# Designing a minibinder against bacterial arsenate reductase

Target sequence: MDYIYHLANASLTLRIVEHLLRASSLPLAWMTVIHQIGGWVVKVRMNSTIEESAAEDLRAYLTELGIPHEPNIRLRMALWGLETGQSPVDVMRRYQVAVVSHGRPDRKEIEAFRSQFVMGLGYCPETLA

Starting binder: HLTDKELIEILEKRLTPIFQGEDKGIDVRVEVASEKELEVILLLDGNPIYSVIASKEEARKAQ

The predicted pose of the binder on its target:
């Protein structure tokens, strides 16, 4: 069972990732964090179909923070590559997609890109806030 | 005071070593996206993989 959402900035992305990593009642398999020009895409994979009331609660939570996202063919191929064991670097080279994290995302991974851009630009762009 | 061209040159010079480290396949390009915005593009082996929109005004103020 997959949930794919677009998020406007890094703070919303971190909020979702950390919430779901702490949600011990959900059969979470992995999460994938991708950055695109307009923001962030998070894919959440469950090991199994979850109960409809839990699925409804999860969709309500995700929709409060972001918007359901329909991946294009290139993003779909990149996600499949990660899911079948290709490394993030190989997927980025092969499909030209910015993989920020795959598996069990870490705050440090998401914050590293923000820090590098702030250091060079002198301010924090909106999508990295 | 700074032209778009001057701002782009400063940002590319500053950003490139931050991301590149020892990986010669990584480059940064900065391009005009609109009247008020720049696109900051991270490339791997010449292919764009990451992009951020930046404000010209905010970037100029930070210089």
């Amino acid at each position: 069972m997959d949930y794919i959402y677009h998020l406007a900035n890094a703070s919303l992305t971190l909020r979702i990732v950390e919430h779901l990593l702490r949600a011990s009642s959900l059969p979470l398999a992995w999460m994938t964090v991708i950055h695109q020009i307009g923001g962030w895409v998070v894919k959440v994979r469950m090991n199994s179909t979850i109960e409809e009331s839990a699925a409804e609660d999860l969709r309500a939570y995700l929709t409060e923070l972001g918007i359901p996202h329909e991946p294009n063919i290139r993003l779909r191929m990149a996600l499949w590559g990660l899911e079948t064991g290709q490394s993030p670097v190989d997927v980025m080279r092969r499909y030209q997609v910015a993989v920020v994290s795959h598996g069990r995302p870490d705050r440090k991974e998401i914050e590293a890109f923000r820090s590098q851009f702030v250091m060079g630009l002198g301010y924090c762009p909106e999508t990295l806030a | 005071h700074l032209t778009d061209k001057e701002l782009i040159e400063i940002l590319e010079k500053r950003l490139t070593p931050i991301f590149q480290g020892e990986d010669k396949g990584i480059d940064v390009r900065v391009e005009v996206a609109s009247e008020k915005e720049l696109e900051v593009i991270l490339l791997l082996d010449g292919n764009p993989i990451y992009s951020v929109i930046a404000s010209k005004e905010e970037a100029r103020k930070a210089q």

All structures here, and all verdicts on binding, are computed rather than measured.

## Step 1: D23V and A59I

Binder Asp23, in a loop, has no lasting target contact, while Ala59 in helix 2 grazes target Leu121 and Tyr123. What do more hydrophobic residues do here?

Prediction: Predicted affinity is higher, and this variant becomes the incumbent. Ile59 rests against both target residues, Val23 has no steady partner, and binder Phe19 and Leu42 gain contacts with target Phe113 and Phe117, respectively. Added nonpolar packing may help, but neither mutation is isolated.

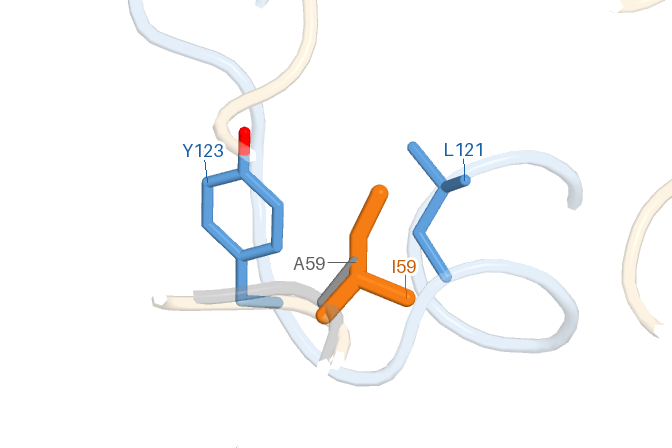
A59I beside target Leu121 and Tyr123, with the old side chain gray, the new orange and target residues blue. The close-ups each come from a single predicted structure, whose polar contacts are dashed; some don't hold up in repeat predictions, and the text doesn't count them.

## Step 2: V52F and E58I

Binder Val52 in strand 3 meets target Phe117, Pro125 and Leu128; Glu58 in helix 2 lies against target Tyr123. How do phenylalanine and isoleucine compare?

Prediction: Predicted binding is far weaker, so the incumbent stays. No reliable pose emerges, leaving no contacts to explain the loss.

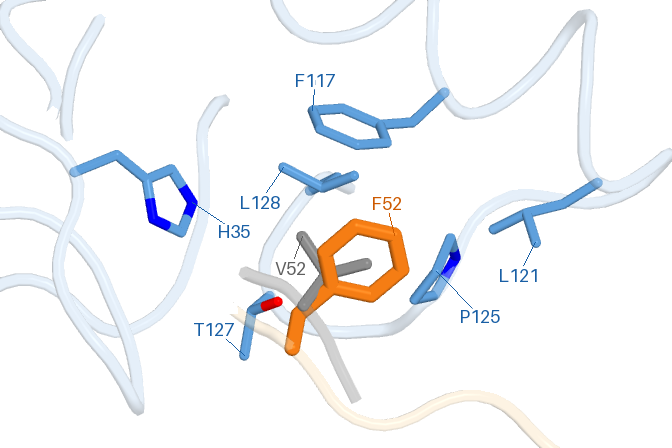
V52F among target Phe117, Pro125 and Leu128.

## Step 3: R14L and I18N

In binder helix 1, Arg14 hydrogen-bonds to the backbone of target Gly120, and Ile18 touches target Gln116 and Met119. What if the first turns nonpolar and the second polar?

Prediction: The pair is predicted to diminish binding sharply and is dropped. Leu14 only brushes target Gly120. Asn18 makes a backbone hydrogen bond with target Gln116, but binder Phe19 leaves target Gln116 and Phe117 for Met92 and Ala98. The helix probably sits less well.

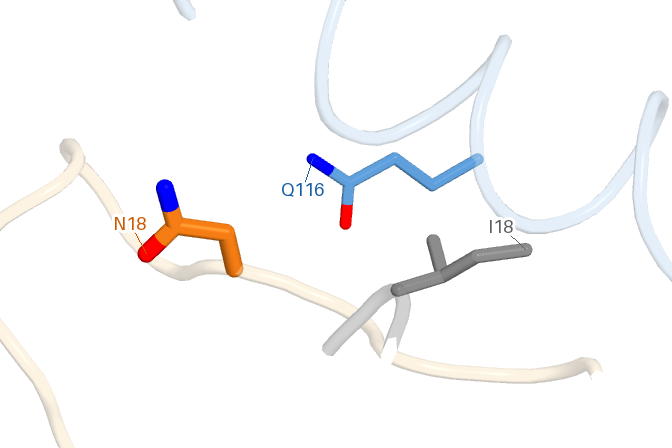
I18N near target Gln116, with the old binder overlaid on the new pose.

## Step 4: L11K and R14K

Binder Leu11 leans on target Leu121, one helical turn from Arg14 and its bond to target Gly120. What happens with lysine at both positions?

Prediction: This is expected to be a much weaker binder, and the incumbent stands. The pose shifts, and neither lysine holds a contact. Lysine plausibly replaces neither leucine's nonpolar surface nor arginine's hydrogen-bonding geometry.

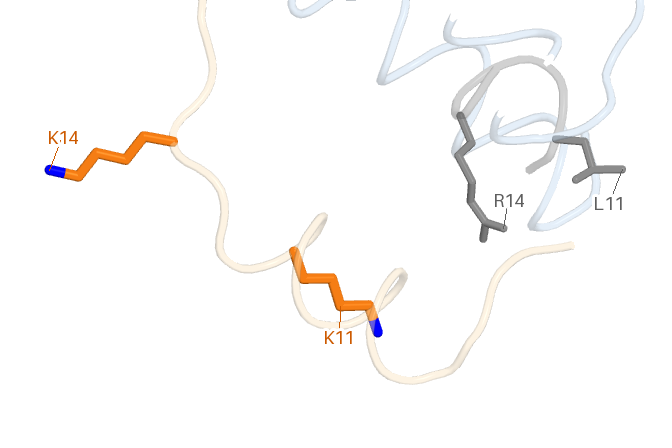
L11K and R14K, with the old binder overlaid on the new pose.

## Step 5: F19Y and A62L

Binder Phe19 in helix 1 nestles against target Phe113, Gln116 and Phe117, and Ala62 in helix 2 touches target Gly122. What follows from adding a hydroxyl to one and bulk to the other?

Prediction: Predicted affinity is much lower, and neither is kept. Tyr19 hydrogen-bonds to the backbone of target Phe117 but loses Phe113; Leu62 still meets target Gly122. Placing a hydroxyl among nonpolar groups may be costly, though Leu62 could contribute.

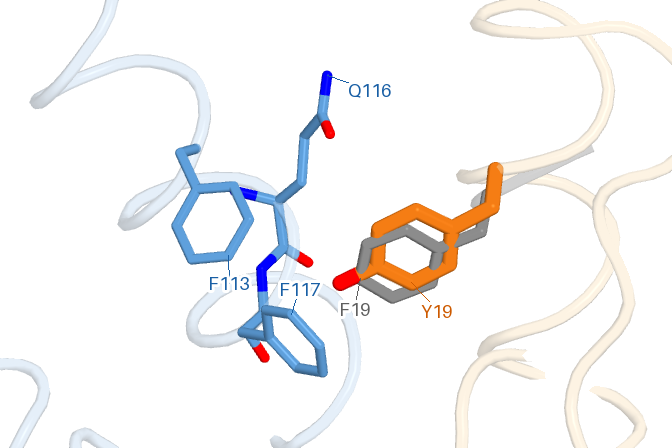
F19Y beside target Phe113, Gln116 and Phe117.

## Step 6: F19L and E39F

Suppose binder Phe19 offers those same partners a leucine, while Glu39 in strand 2, which skims target Ile37, becomes phenylalanine. How does binding respond?

Prediction: Predicted binding is weaker, so the incumbent remains. Leu19 retains target Gln116 and Phe117 but loses Phe113, and Phe39 finds no stable partner. Leucine may fill this space less fully than a ring.

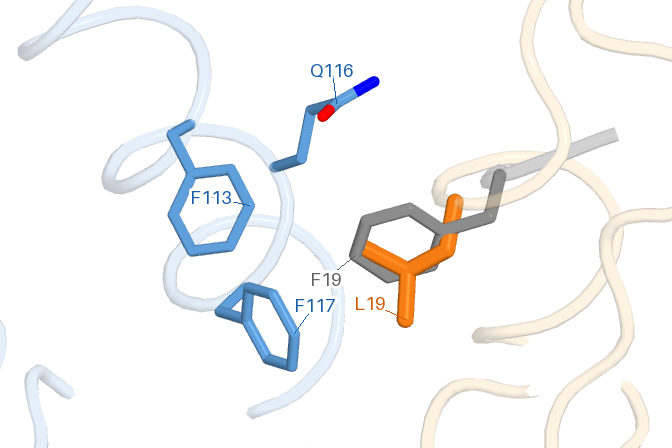
F19L beside target Phe113, Gln116 and Phe117.

## Step 7: E22W and I59L

Binder Glu22 in helix 1 hydrogen-bonds to target Gln116, and Ile59 contacts target Leu121 and Tyr123. What comes of a large aromatic at 22 and an isomer at 59?

Prediction: The mutations are predicted to boost binding, and both carry forward. Trp22 lies against target Met92 and Phe113, while Leu59 keeps the same partners. The indole's nonpolar contacts probably outweigh the lost hydrogen bond and some packing lost elsewhere, although Leu59 may share the credit.

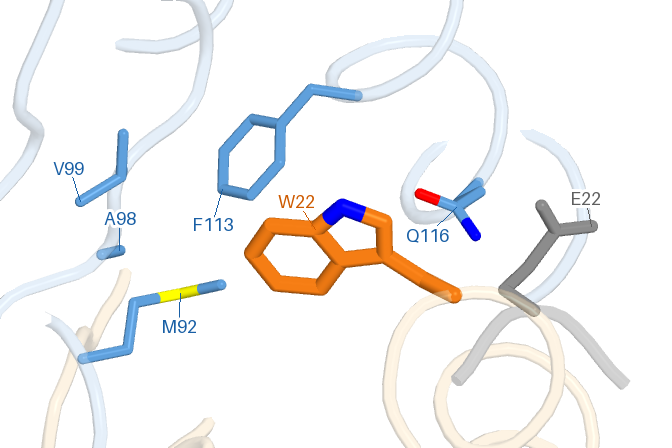
E22W near target Met92, Phe113 and Gln116.

## Step 8: L15W and K24D

Binder Leu15 in helix 1 sits against target Gly120, and loop residue Lys24 makes a backbone hydrogen bond with target Arg93. What do a bigger side chain and a reversed charge bring?

Prediction: A far weaker binder is expected, and the pair is discarded. Trp15 hydrogen-bonds to the backbone of target Gly120 and reaches Leu121, but Asp24 scarcely meets target Arg93. Losing the loop's anchor may matter, or tryptophan may fit awkwardly.

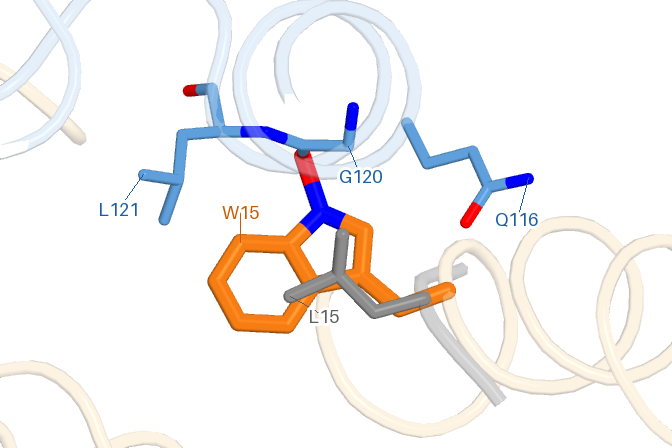
L15W near target Gln116, Gly120 and Leu121.

## Step 9: Y50E and V52F

On binder strand 3, Tyr50 touches target His35, Phe113 and Phe117, while Val52 touches target Phe117, Pro125 and Leu128. What if 50 becomes acidic and 52 aromatic?

Prediction: Predicted affinity is far lower; the incumbent holds. Glu50 hydrogen-bonds to target His35 but leaves both phenylalanines, and Phe52 adds target His35 and Leu121. Since V52F also features in step 2, crowding is a reasonable suspect despite the added contacts.

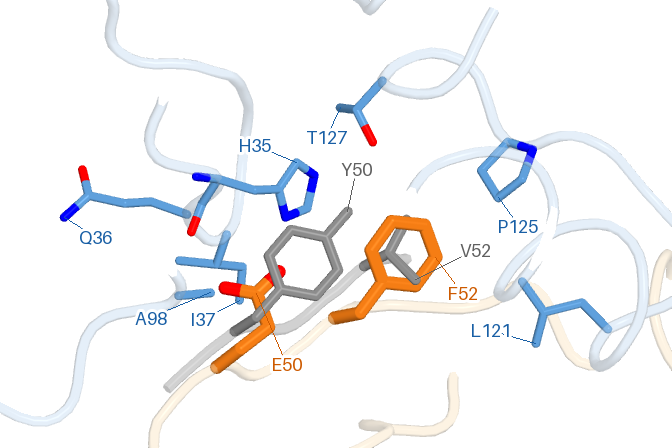
Y50E and V52F near target His35, Gln36, Leu121 and Pro125.

## Step 10: L11Y and L44A

Binder Leu11 now only grazes target Gly120 and Leu121, while Leu44 in strand 2 presses on target Met92 and Arg93. What results from enlarging one and trimming the other?

Prediction: Predicted binding is much weaker, and both are set aside. Tyr11 contacts target Leu121, but Ala44 loses target Met92 and hardly reaches Arg93. Binder Arg14 also loses its hydrogen bond. A gap at 44 or a disturbed helix 1 could be responsible.

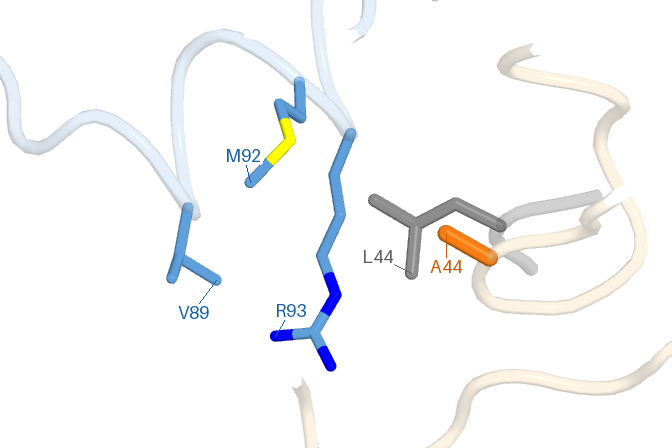
L44A beside target Val89, Met92 and Arg93.

## Step 11: D27T and Y50T

Binder Asp27 in strand 1 has no regular target partner, whereas Tyr50 meets target His35, Phe113 and Phe117. How do two threonines fare?

Prediction: This is expected to be a stronger binder and becomes the incumbent. Thr50 hydrogen-bonds to target His35, including its backbone, and touches Ala98; Thr27 makes no lasting contact. A small polar residue seems to suit this target strand, though an indirect effect of Thr27 remains possible.

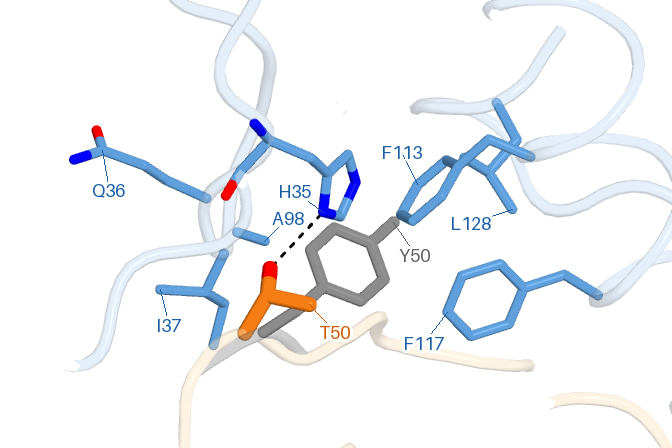
Y50T near target His35, Ala98, Phe113 and Phe117.

## Step 12: V52Y and S55M

Binder Val52 contacts target Phe117 and Leu128, and Ser55, further along strand 3, makes a backbone hydrogen bond with target Tyr123. What do tyrosine and methionine change?

Prediction: They are predicted to diminish binding greatly and are not retained. Met55 preserves the bond and Tyr52 adds target His35, while binder Leu11 loses target Leu121. Again, a ring at 52 may be too bulky.

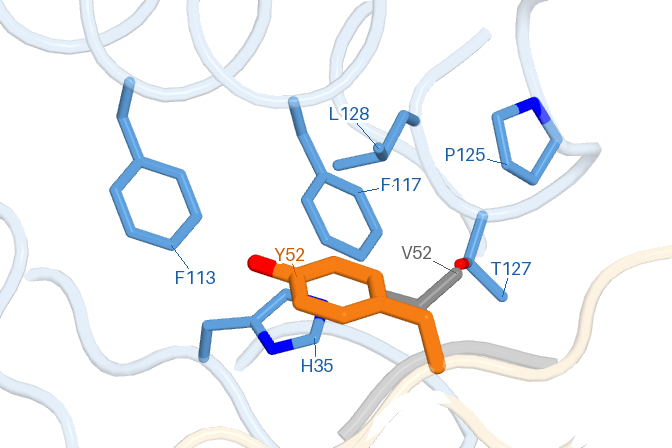
V52Y among target His35, Phe117 and Leu128.

## Step 13: F19E and D45W

Binder Phe19 rests on target Gln116 and Phe117, and loop residue Asp45 forms a salt bridge with target Arg93. What if aromatic and acidic character trade places?

Prediction: Predicted affinity is lower, leaving the incumbent in place. Glu19 holds no steady contact, and Trp45 touches target Arg93 without the salt bridge. Lost packing and lost charge pairing could each contribute.

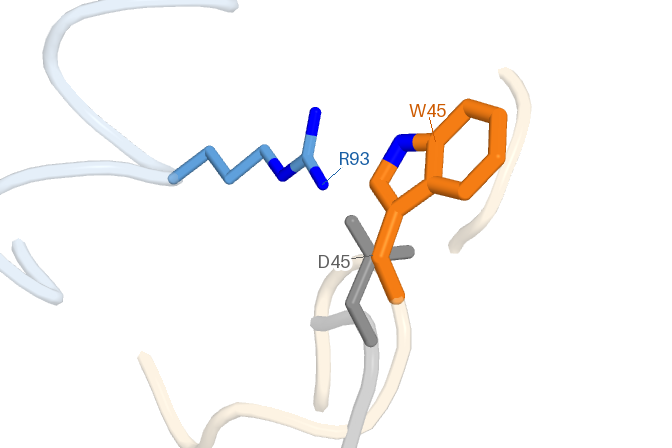
D45W beside target Arg93.

## Step 14: G21Q and L44M

Binder Gly21 in helix 1 skims target Gln116, and Leu44 lies on target Met92 and Arg93. What do longer, flexible side chains do?

Prediction: Predicted binding is about the same, so the incumbent stays. Gln21 has no persistent partner, and Met44 keeps leucine's contacts, apparently serving as a similar nonpolar surface.

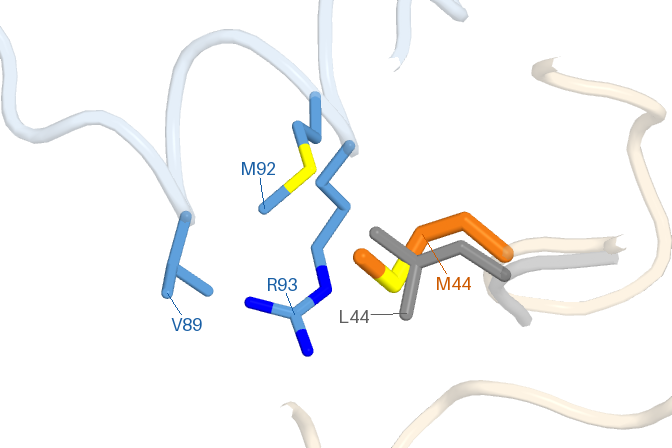
L44M beside target Val89, Met92 and Arg93.

## Step 15: L44F and I53L

What if binder Leu44 presents a ring to target Met92 and Arg93, while Ile53 in strand 3, resting on target Ile37, becomes leucine?

Prediction: Predicted affinity is essentially unchanged, and neither is adopted. Phe44 adds target Val89, while Leu53 only brushes target Ile37, Tyr123 and Pro125. The effects may cancel, or both may be small.

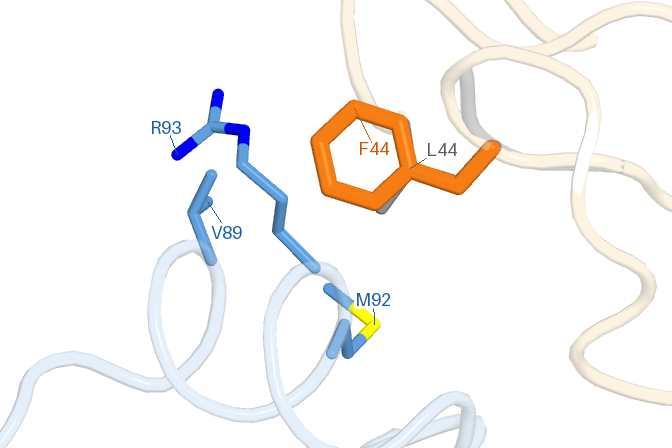
L44F beside target Val89, Met92 and Arg93.

## Step 16: E58Q and L59F

Binder Glu58 and Leu59 both touch target Tyr123, and Leu59 also meets target Leu121. How does removing the charge and adding a ring play out?

Prediction: A comparable binder is expected, and the incumbent continues. Gln58 keeps target Tyr123, while Phe59 retains only target Leu121. This part of helix 2 appears tolerant.

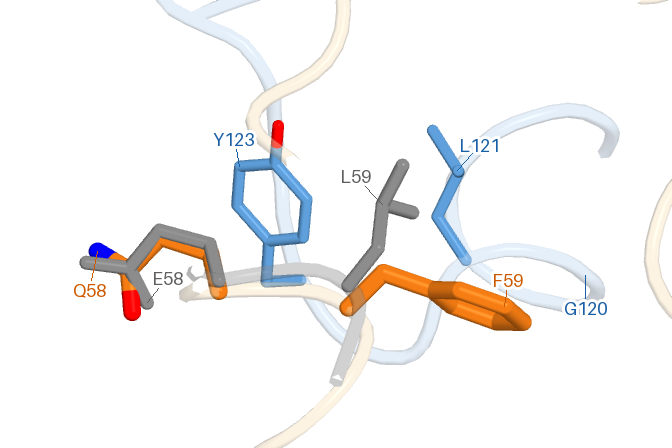
L59F and E58Q near target Gly120, Leu121 and Tyr123.

## Step 17: L44F and L59A

Binder Leu44 contacts target Met92 and Arg93, and Leu59 contacts target Leu121 and Tyr123. What happens when the first grows and the second shrinks?

Prediction: Predicted binding holds roughly level, so the incumbent is kept. Phe44 again reaches target Val89, while Ala59 barely reaches its partners. Either Phe44 compensates or size at 59 matters little, which cautions against crediting step 1 to Ile59 alone.

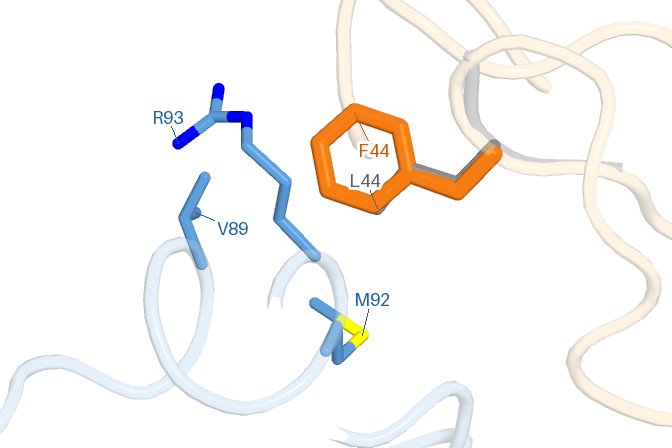
L44F near target Val89, Met92 and Arg93.

## What this target wants from a binder

The best design comes from step 11 and carries E22W, D23V, D27T, Y50T and A59L relative to the start. Its predicted binding is far stronger than the starting binder's, and its interface is modelled with confidence.

Final sequence: HLTDKELIEILEKRLTPIFQGWVKGITVRVEVASEKELEVILLLDGNPITSVIASKEELRKAQ

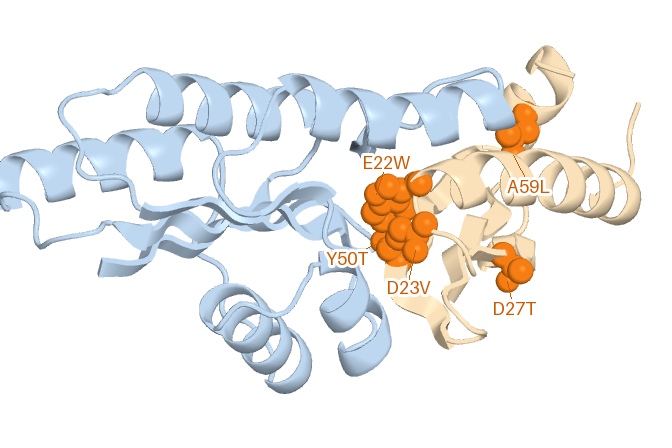
The final complex, with the target pale blue, the binder pale orange and side chains that differ from the start as orange spheres.

The predictions favor a largely nonpolar face on binder helix 1: Leu11, Leu15, Ile18 and Phe19 along target Gln116 to Leu121, Trp22 on target Met92 and Phe113, and Arg14 bonding to the backbone of target Gly120. On strand 3 they favor small, polar Thr50 at target His35 and compact Val52 against target Phe117 and Leu128.

Around target Arg93, they favor a sizeable hydrophobic residue at binder position 44, the Asp45 salt bridge and the Lys24 backbone bond, with binder Val23 now touching target Val89. Binder positions 58 and 59 allow more variety.

Because mutations come in pairs, individual roles remain inferences. Still, the predictions argue against rings at binder position 52, added charge or polarity at 11, 18 and 19, and alanine at 44. Extra contacts alone do not ensure higher predicted affinity.